# Tuning a minibinder against a Nonomuraea DUF2690 protein

The starting design is a 68-residue minibinder that rests one helix and three strands against its target, a DUF2690 domain-containing protein from Nonomuraea.

Target sequence: MEKRTKASVIALTVLMGTLTLETPISAQTAPCRGATCEWKDPYKTGCAADDRLASVGYFRFGQNGGRVEEHYSPSCQANWAVVRIYSGSIGPVNVSIQDTDPYTLGSVSYPSDGSTSTRPGDRYAWKHTPMIDGTRVNCAFALQSGAPSYARTAPCV

Starting binder: MSEELRRKTEKALRLVGAAIRRRYGVTVEDSKVEIARMGDDTIALFTLTLSDGRTQYIFVDLNQIRLN

Folding the sequences together gives this model.
Amino acid sequence: MEKRTKASVIALTVLMGTLTLETPISAQTAPCRGATCEWKDPYKTGCAADDRLASVGYFRFGQNGGRVEEHYSPSCQANWAVVRIYSGSIGPVNVSIQDTDPYTLGSVSYPSDGSTSTRPGDRYAWKHTPMIDGTRVNCAFALQSGAPSYARTAPCV
Amino acid sequence: MSEELRRKTEKALRLVGAAIRRRYGVTVEDSKVEIARMGDDTIALFTLTLSDGRTQYIFVDLNQIRLN
């Protein structure tokens, strides 16, 4: 699967010497795109409005089963990760997302204090990362500090 | 930890720190490392505290680190 690239919006704006009042809806409604989304919250920015689940990885860390999810916003061209624990405290389980080449960077993590984000009505304890530039291939990870266990989404997207 | 593994881990941290400074303009102020083995892979998991107060987790495949 090719990395998600380019919106067809550019075709709308280049022909016929049209006036500069261009209305490519995705570009004007996106709060950020690609690299400009890095470290921003997908839910607070509104990028999650067109959220797509792009990849998953499943795990069992001790007694806690769960999954790590990689999400994508087409309008923002950004990815983020979510980790969910089915029936327990998420505790020291953390989540991150990074480029496939860590020497160039492109890793973001939710600032870790060991806390769990849970909203009323949620069936899972969960945490999420900020966004990373979604025009580059990346992988999401769940990990439990102090244990050798980690899980990765497959495939990386 | 073997001496080779320790040296690879230290080099990996230096490379990651340089990349973070270049990309984000911040420095690594504290680091912790955990080593995980998965089949033939040896993975360093770095938990980093950055100069802007953020925490970052980075996975490095130490088999890709060269010491020469």
């Amino acid at each position: 699967m090719e990395k998600r690239t380019k919106a067809s919006v550019i075709a709308l704006t280049v022909l016929m010497g049209t006036l500069t009042l261009e209305t490519p809806i995705s570009a004007q409604t996106a709060p950020c795109r690609g690299a400009t989304c890095e470290w921003k919250d997908p839910y607070k920015t509104g990028c999650a409005a067109d959220d797509r689940l792009a990849s998953v990885g499943y795990f069992r860390f001790g007694q806690n089963g769960g999954r790590v999810e990689e999400h994508y916003s087409p309008s923002c061209q950004a990815n983020w990760a979510v980790v969910r624990i089915y029936s327990g405290s998420i505790g020291p389980v953390n989540v991150s997302i990074q480029d496939t080449d860590p020497y160039t960077l492109g890793s973001v993590s939710y600032p870790s204090d060991g806390s769990t984000s849970t909203r009323p009505g949620d069936r899972y304890a969960w945490k999420h990362t900020p966004m990373i530039d979604g025009t580059r291939v990346n992988c999401a990870f769940a990990l439990q500090s102090g244990a050798p266990s980690y899980a990765r989404t497959a495939p990386c997207v | 930890m073997s001496e080779e593994l320790r040296r690879k881990t230290e080099k990996a941290l230096r490379l990651v720190g340089a990349a973070i400074r270049r990309r984000y303009g911040v420095t690594v102020e504290d680091s912790k490392v955990e080593i995980a083995r998965m089949g033939d892979d040896t993975i360093a998991l770095f938990t980093l505290t950055l100069s802007d107060g953020r925490t970052q987790y980075i996975f490095v495949d130490l088999n890709q680190i060269r010491l020469n």

Binder strand 3 forms backbone hydrogen bonds through Tyr57 to target Ser107 and Ser109, and through Phe59 to target Gln98. Strands 1 and 2 cover target Leu143 and Tyr150, while helix 1 reaches target Glu38 and Trp39. All structures and effects here come from comparing computed predictions, with nothing measured. Each variant is made from the best design so far, called the parent, and judged against it.

## Strand 3 and the target's Glu38–Trp39 loop

Let's talk about p.Ile58Pro. It is predicted to hurt binding badly. Binder Ile58 lies against target Ser107, and with proline the binder has no reliable placement. Proline lacks an amide hydrogen and restricts the backbone, so it plausibly distorts the strand between two residues that hydrogen-bond to the target.

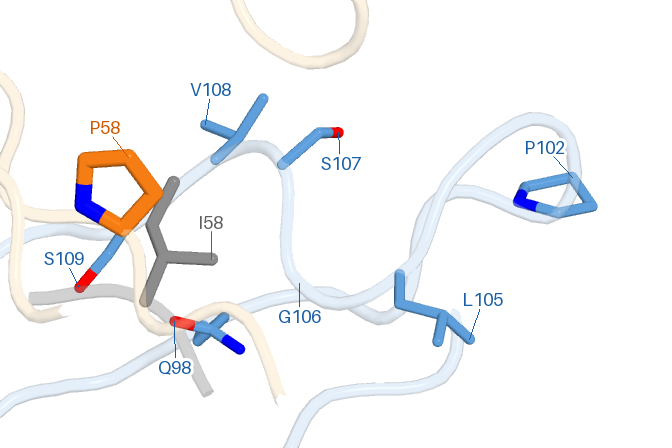
Binder p.Ile58Pro near target Gln98 and Ser107, with the old side chain gray, the new one orange and target residues blue. Throughout, dashed lines are the polar contacts of just the one model drawn; some don't hold up in repeat predictions, and the text doesn't count them.

Looking at p.Arg54Tyr with p.Val60Ala, the predicted binding verdict is strongly unfavorable. In the parent, binder Arg54 leans on target Trp39, while binder Val60 has no consistent partner. The variant cannot be placed with confidence. Arginine often sits well against an indole ring, but a smaller residue at position 60 could also unsettle the binder's fold.

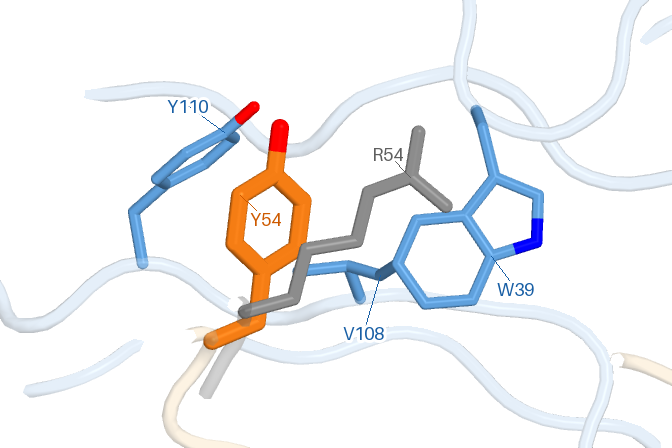
Binder p.Arg54Tyr beside target Trp39, Val108 and Tyr110.

If p.Ile58Pro is combined with p.Arg66Asn, predicted affinity drops sharply. Binder Arg66 is a loop residue without a lasting target contact, whereas Ile58 touches target Ser107. The new pose is again uncertain. Proline alone is enough to cause that, and the loop mutation offers no rescue.

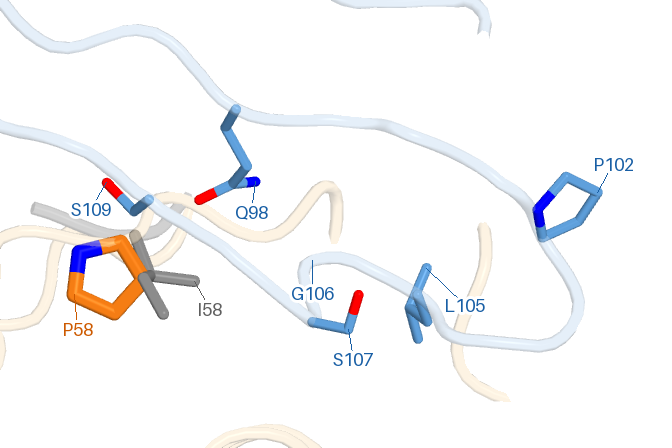
Binder p.Ile58Pro with target Gln98, Leu105 and Ser107.

Computed against the parent, p.Arg23Met with p.Tyr24Phe is strongly negative for binding. Both original residues engage target Glu38, Arg23 by a salt bridge and Tyr24 by a hydrogen bond, and Tyr24 also touches target Trp39. No dependable pose emerges. The replacements keep much of the bulk but remove the charge and hydroxyl, suggesting that this carboxylate needs polar partners.

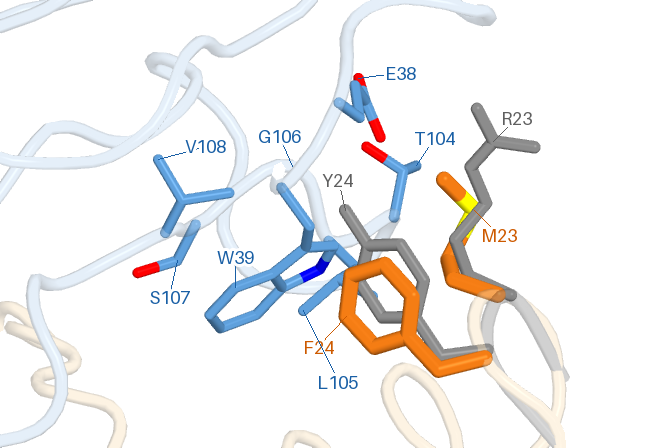
Binder p.Arg23Met and p.Tyr24Phe, laid onto the parent's pose near target Glu38 and Trp39.

Let's take p.Arg54Val. It is expected to hurt binding. Binder Arg54 reaches target Trp39 in the parent, but the variant's placement is too uncertain to read contacts from. Valine generally suits strands, so the likelier problem is losing a long, positively charged side chain beside the indole.

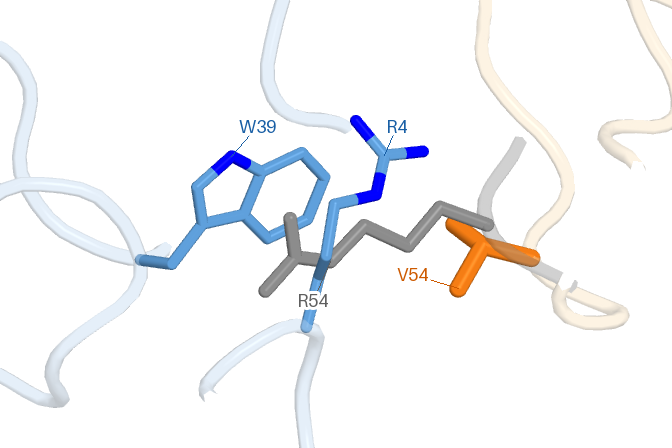
Binder p.Arg54Val with target Arg4 and Trp39.

## The sheet face over target Leu143 and Tyr150

For p.Ala36Trp, the modelled binding verdict is strongly unfavorable. Binder Ala36, on strand 1, sits directly against target Tyr150, and the tryptophan variant finds no convincing pose. A space that suits a methyl group may be too tight for a large ring.

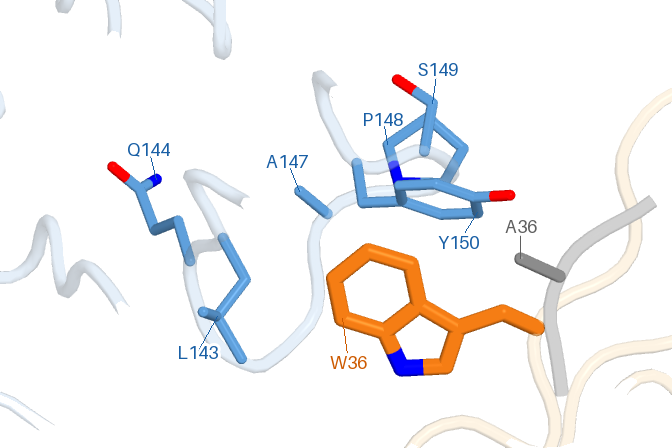
Binder p.Ala36Trp near target Leu143, Pro148 and Tyr150.

With p.Met38Asp and p.Leu45Met together, affinity is expected to increase, and this variant becomes the parent. On strand 1, binder Met38 rests on target Tyr150, which the new aspartate only grazes. On strand 2, binder Leu45 meets target Leu143, while the new methionine has no regular partner. These thinner contacts do not explain the gain, and neither mutation can be credited alone.

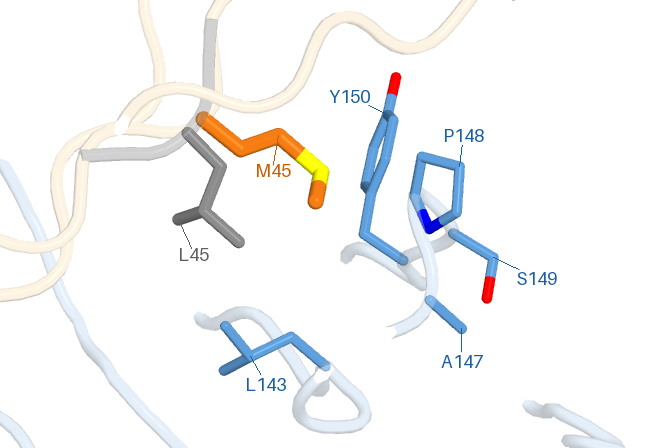
Binder p.Leu45Met near target Leu143, Pro148 and Tyr150.

Computed against this new parent, p.Tyr57Met is about flat for binding and is not kept. Binder Tyr57 hydrogen-bonds to target Asn94, touches Asn94 and Pro111, and makes a backbone bond to target Ser109. Methionine instead lies against target Asn94 and Leu143. Elsewhere, binder Glu34 gains a hydrogen bond to the target Gly146 backbone, and binder Ala36 meets target Pro148. Those additions may offset the lost bonds.

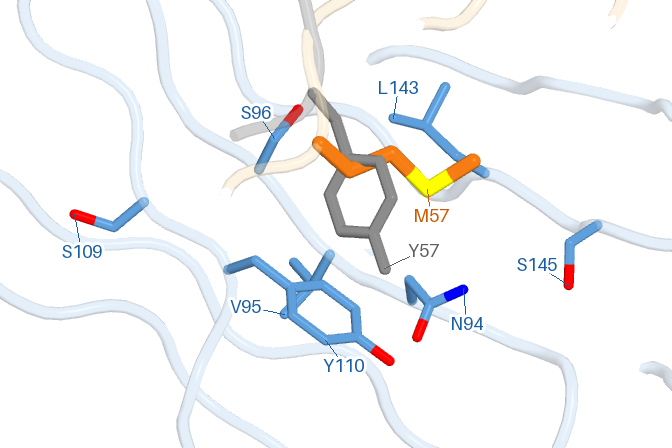
Binder p.Tyr57Met among target Asn94, Ser109 and Leu143.

## Helix 1 and the side chains of strand 3

Let's consider p.Arg23Asn with p.Ile65Leu. The pair is predicted to hurt binding severely. In this parent, binder Arg23 forms salt bridges with target Glu38 and Asp99, despite the nearby positive charge of target Arg136. Asparagine holds no stable contact, and the pose shifts. Binder Leu65 reaches target Leu105, where Ile65 has no steady partner, but the lost salt bridges probably outweigh that.

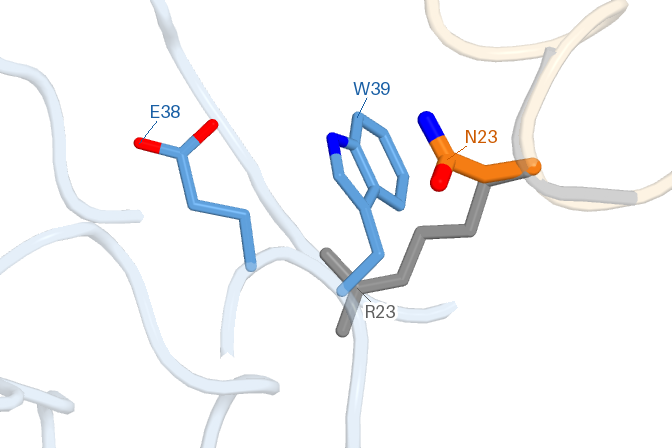
Binder p.Arg23Asn near target Glu38 and Trp39, with the parent laid onto the new pose.

Looking at p.Ile58Met, the predicted verdict on binding is very unfavorable. Binder Ile58 only brushes target Gln98 here. Methionine reaches target Leu105, and binder Glu34 gains a hydrogen bond to the target Gly146 backbone, so the contacts do not account for the loss. Taken with the proline result, this may mean that beta-branched isoleucine helps hold strand 3 in shape.

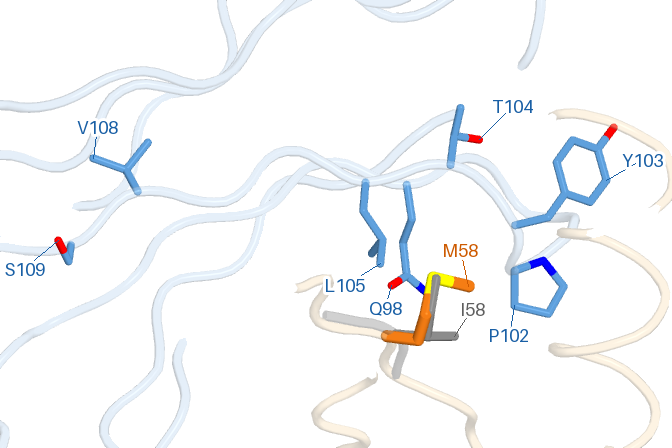
Binder p.Ile58Met near target Gln98 and Leu105.

In the event of p.Gln56Arg, affinity is expected to fall steeply. Binder Gln56 lies against target Trp39, and so does the arginine, leaving no obvious lost contact to blame. One possibility is that a charge is costly to accommodate at this point on strand 3.

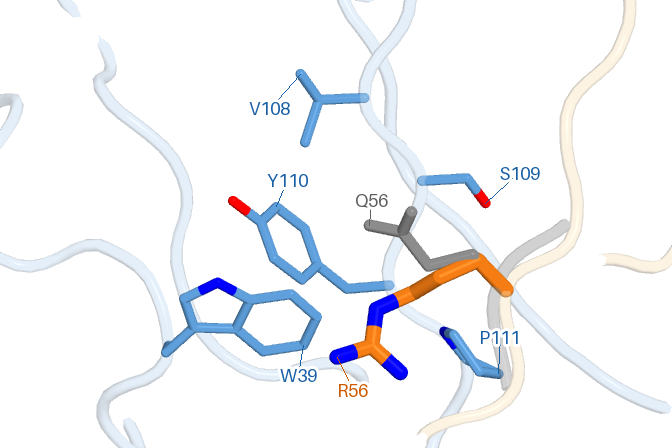
Binder p.Gln56Arg beside target Trp39, Val108 and Tyr110.

The computed comparison of p.Arg22Lys plus p.Gln56Glu with the parent is strongly negative for binding. Binder Arg22 skims target Tyr103, a contact lysine does not maintain. Binder position 56 trades target Trp39 for Tyr110, and the pose changes. This fits a dislike of either charge at position 56, although the helix mutation may contribute.

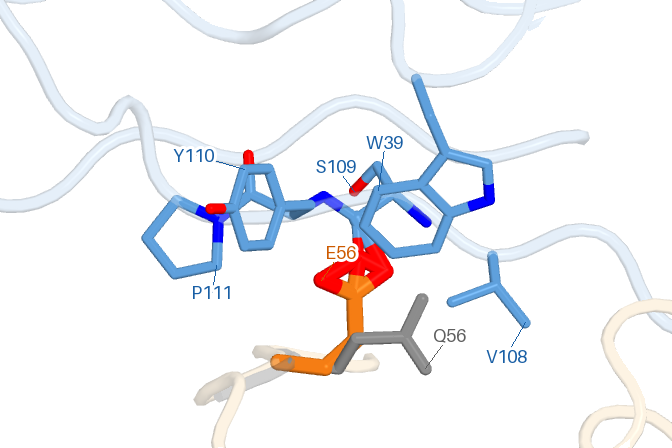
Binder p.Gln56Glu with target Trp39, Tyr110 and Pro111.

Let's turn to p.Arg23Ile. It is modelled as very damaging to binding. The salt bridges to target Glu38 and Asp99 give way to a nonpolar contact with target Val108. As the binder moves, its Tyr24 hydrogen-bonds to the target Ser109 backbone and its Gln56 meets target Pro111. Those new contacts apparently cannot replace the charge pairing.

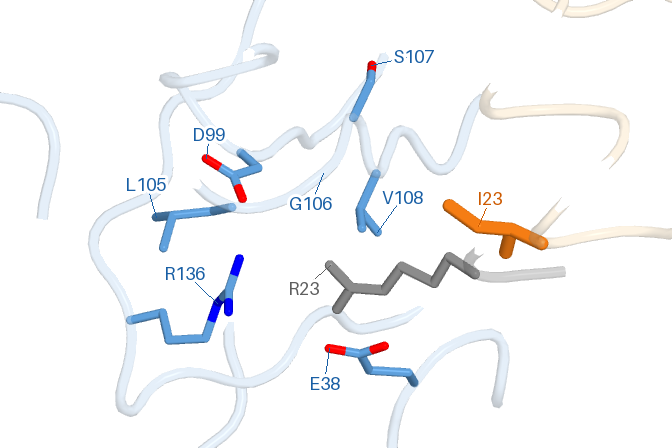
Binder p.Arg23Ile near target Glu38, Asp99, Val108 and Arg136.

For p.Arg23Met alone, the predicted binding verdict is heavily unfavorable. Methionine is long and flexible like arginine, but cannot form its salt bridges to target Glu38 and Asp99, and no trustworthy pose results. Every uncharged replacement tried at this binder position fares poorly, which points to the charged group as the important feature.

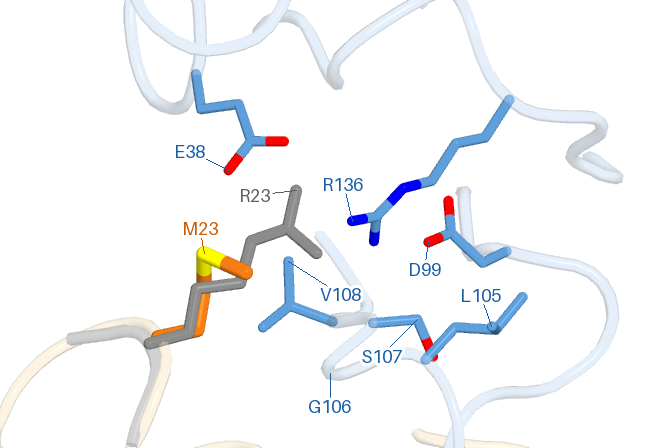
Binder p.Arg23Met, laid onto the parent's pose near target Glu38, Asp99 and Arg136.

## Around target Phe141 and Tyr150

With p.Ala36Ser and p.Phe59Tyr, predicted affinity decreases greatly. Binder position 36 swaps its contact with target Tyr150 for a hydrogen bond to the target Pro148 backbone. Binder position 59 keeps its backbone bond to target Gln98 and its contact with Phe141, but leaves target Leu143 for Gln98 and Tyr150. Each mutation adds a hydroxyl to a largely hydrophobic patch, so either might carry a cost for shedding water.

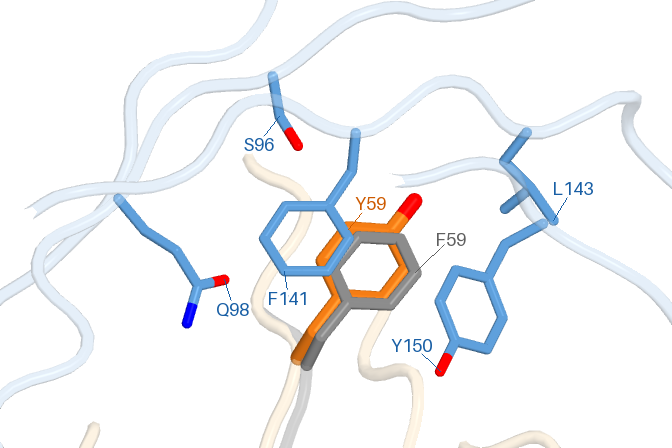
Binder p.Phe59Tyr among target Gln98, Phe141, Leu143 and Tyr150.

Computed against the parent, p.Ala36Phe comes out strongly negative for binding. The ring keeps alanine's contact with target Tyr150 and adds target Ser149, but binder Tyr57 loses its hydrogen bond to target Asn94. As with tryptophan, extra bulk here may keep the rest of the sheet from seating well.

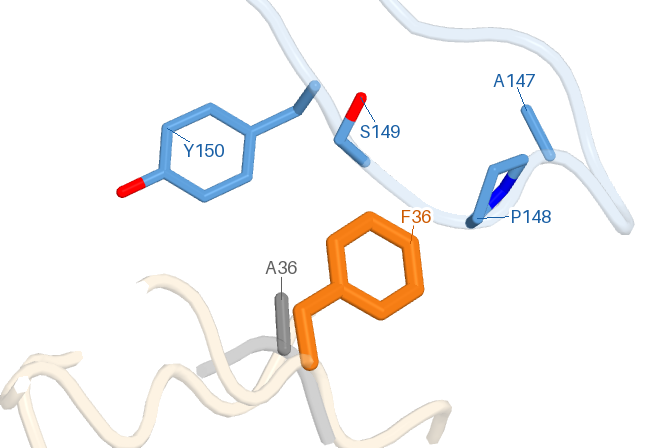
Binder p.Ala36Phe beside target Pro148, Ser149 and Tyr150.

## Along target Asp101 to Val108

Let's talk about p.Ile65Pro. It is predicted to help binding and is carried forward. Neither residue makes a persistent target contact from this binder loop position. However, neighboring binder Arg66 gains a salt bridge to target Asp101 and rests against target Tyr103. Proline may act indirectly, restricting the loop to a shape that suits the target.

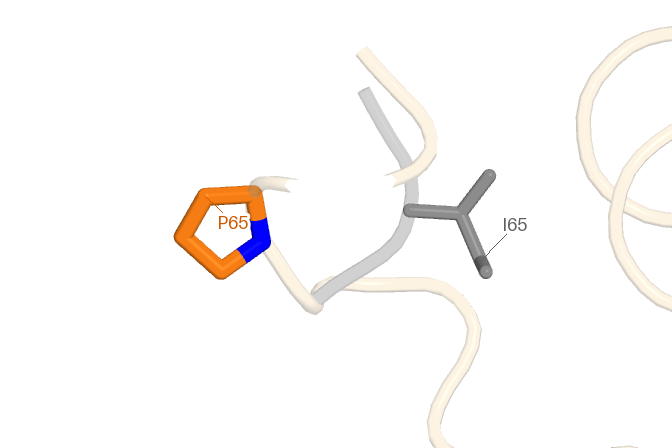
Binder p.Ile65Pro, with the parent laid onto the new pose and no target residue close enough to draw.

Looking at p.Gln56Met, the predicted binding verdict is favorable, and the mutation is kept. In this parent, binder Gln56 touches target Leu105 and Val108, whereas methionine lies against target Ser107. Helix 1 changes partners too: binder Val16 and Ala19 now meet target Leu105, and binder Arg22 takes over target Tyr103 from binder Leu15 and Val16.

An uncharged, flexible side chain may let the helix and strand settle more comfortably around this stretch, consistent with the poor showing of arginine and glutamate. The gain comes even though binder Arg66 loses its salt bridge to target Asp101.

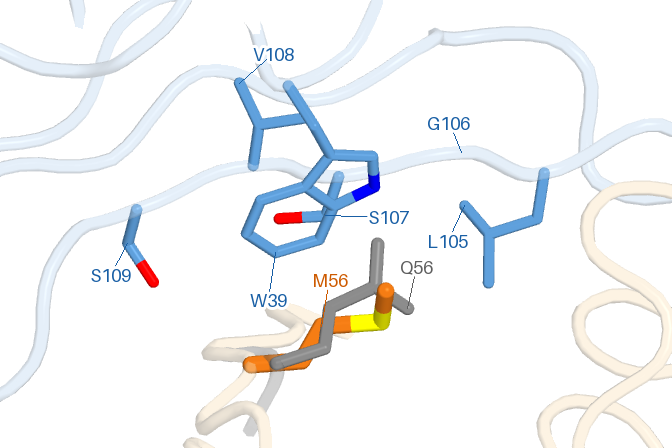
Binder p.Gln56Met near target Leu105, Ser107 and Val108.

## The interface as a whole

The best design carries p.Met38Asp, p.Leu45Met, p.Gln56Met and p.Ile65Pro. Its predicted binding is far better than the starting design's, and its interface is modelled with confidence.

Final binder: MSEELRRKTEKALRLVGAAIRRRYGVTVEDSKVEIARDGDDTIAMFTLTLSDGRTMYIFVDLNQPRLN

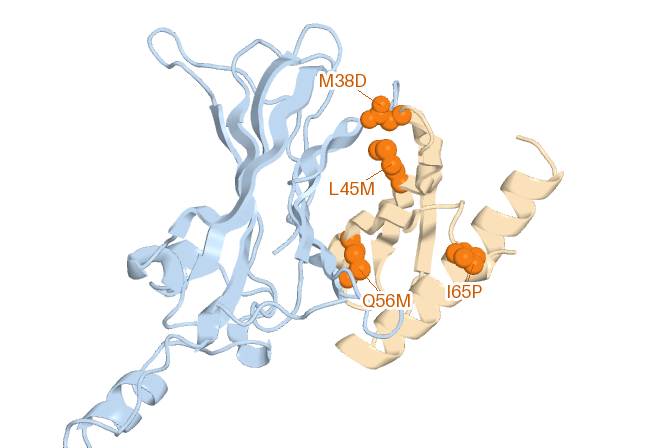
The final complex, with the target pale blue, the binder pale orange and side chains that differ from the start as orange spheres.

On helix 1, the predictions favor arginine at binder position 23, pairing with target Glu38 and Asp99. In the final model, binder Tyr24 also hydrogen-bonds to target Glu38, while binder Val16 and Ala19 cover target Leu105 and binder Arg22 engages target Tyr103.

On strand 3, they favor an intact backbone, with binder Thr55, Tyr57 and Phe59 bonding to target Ser109, Ser107 and Gln98, respectively. Among the side chains tried, the preferred ones are arginine at 54 beside target Trp39, methionine at 56 and isoleucine at 58. Binder position 57 accepts tyrosine or methionine about equally.

Over target Phe141, Leu143, Pro148 and Tyr150, the favored binder surface is nonpolar: a small Ala36 alongside Ile43, Met45 and Phe59. Binder Asp38 and Met45 are supported only as a pair, and proline is favored at loop position 65.

The predictions argue against neutral replacements for binder Arg23, valine at 54, large rings at 36, charge at 56, and proline or methionine at 58. They also disfavor adding hydroxyls at binder positions 36 and 59 together.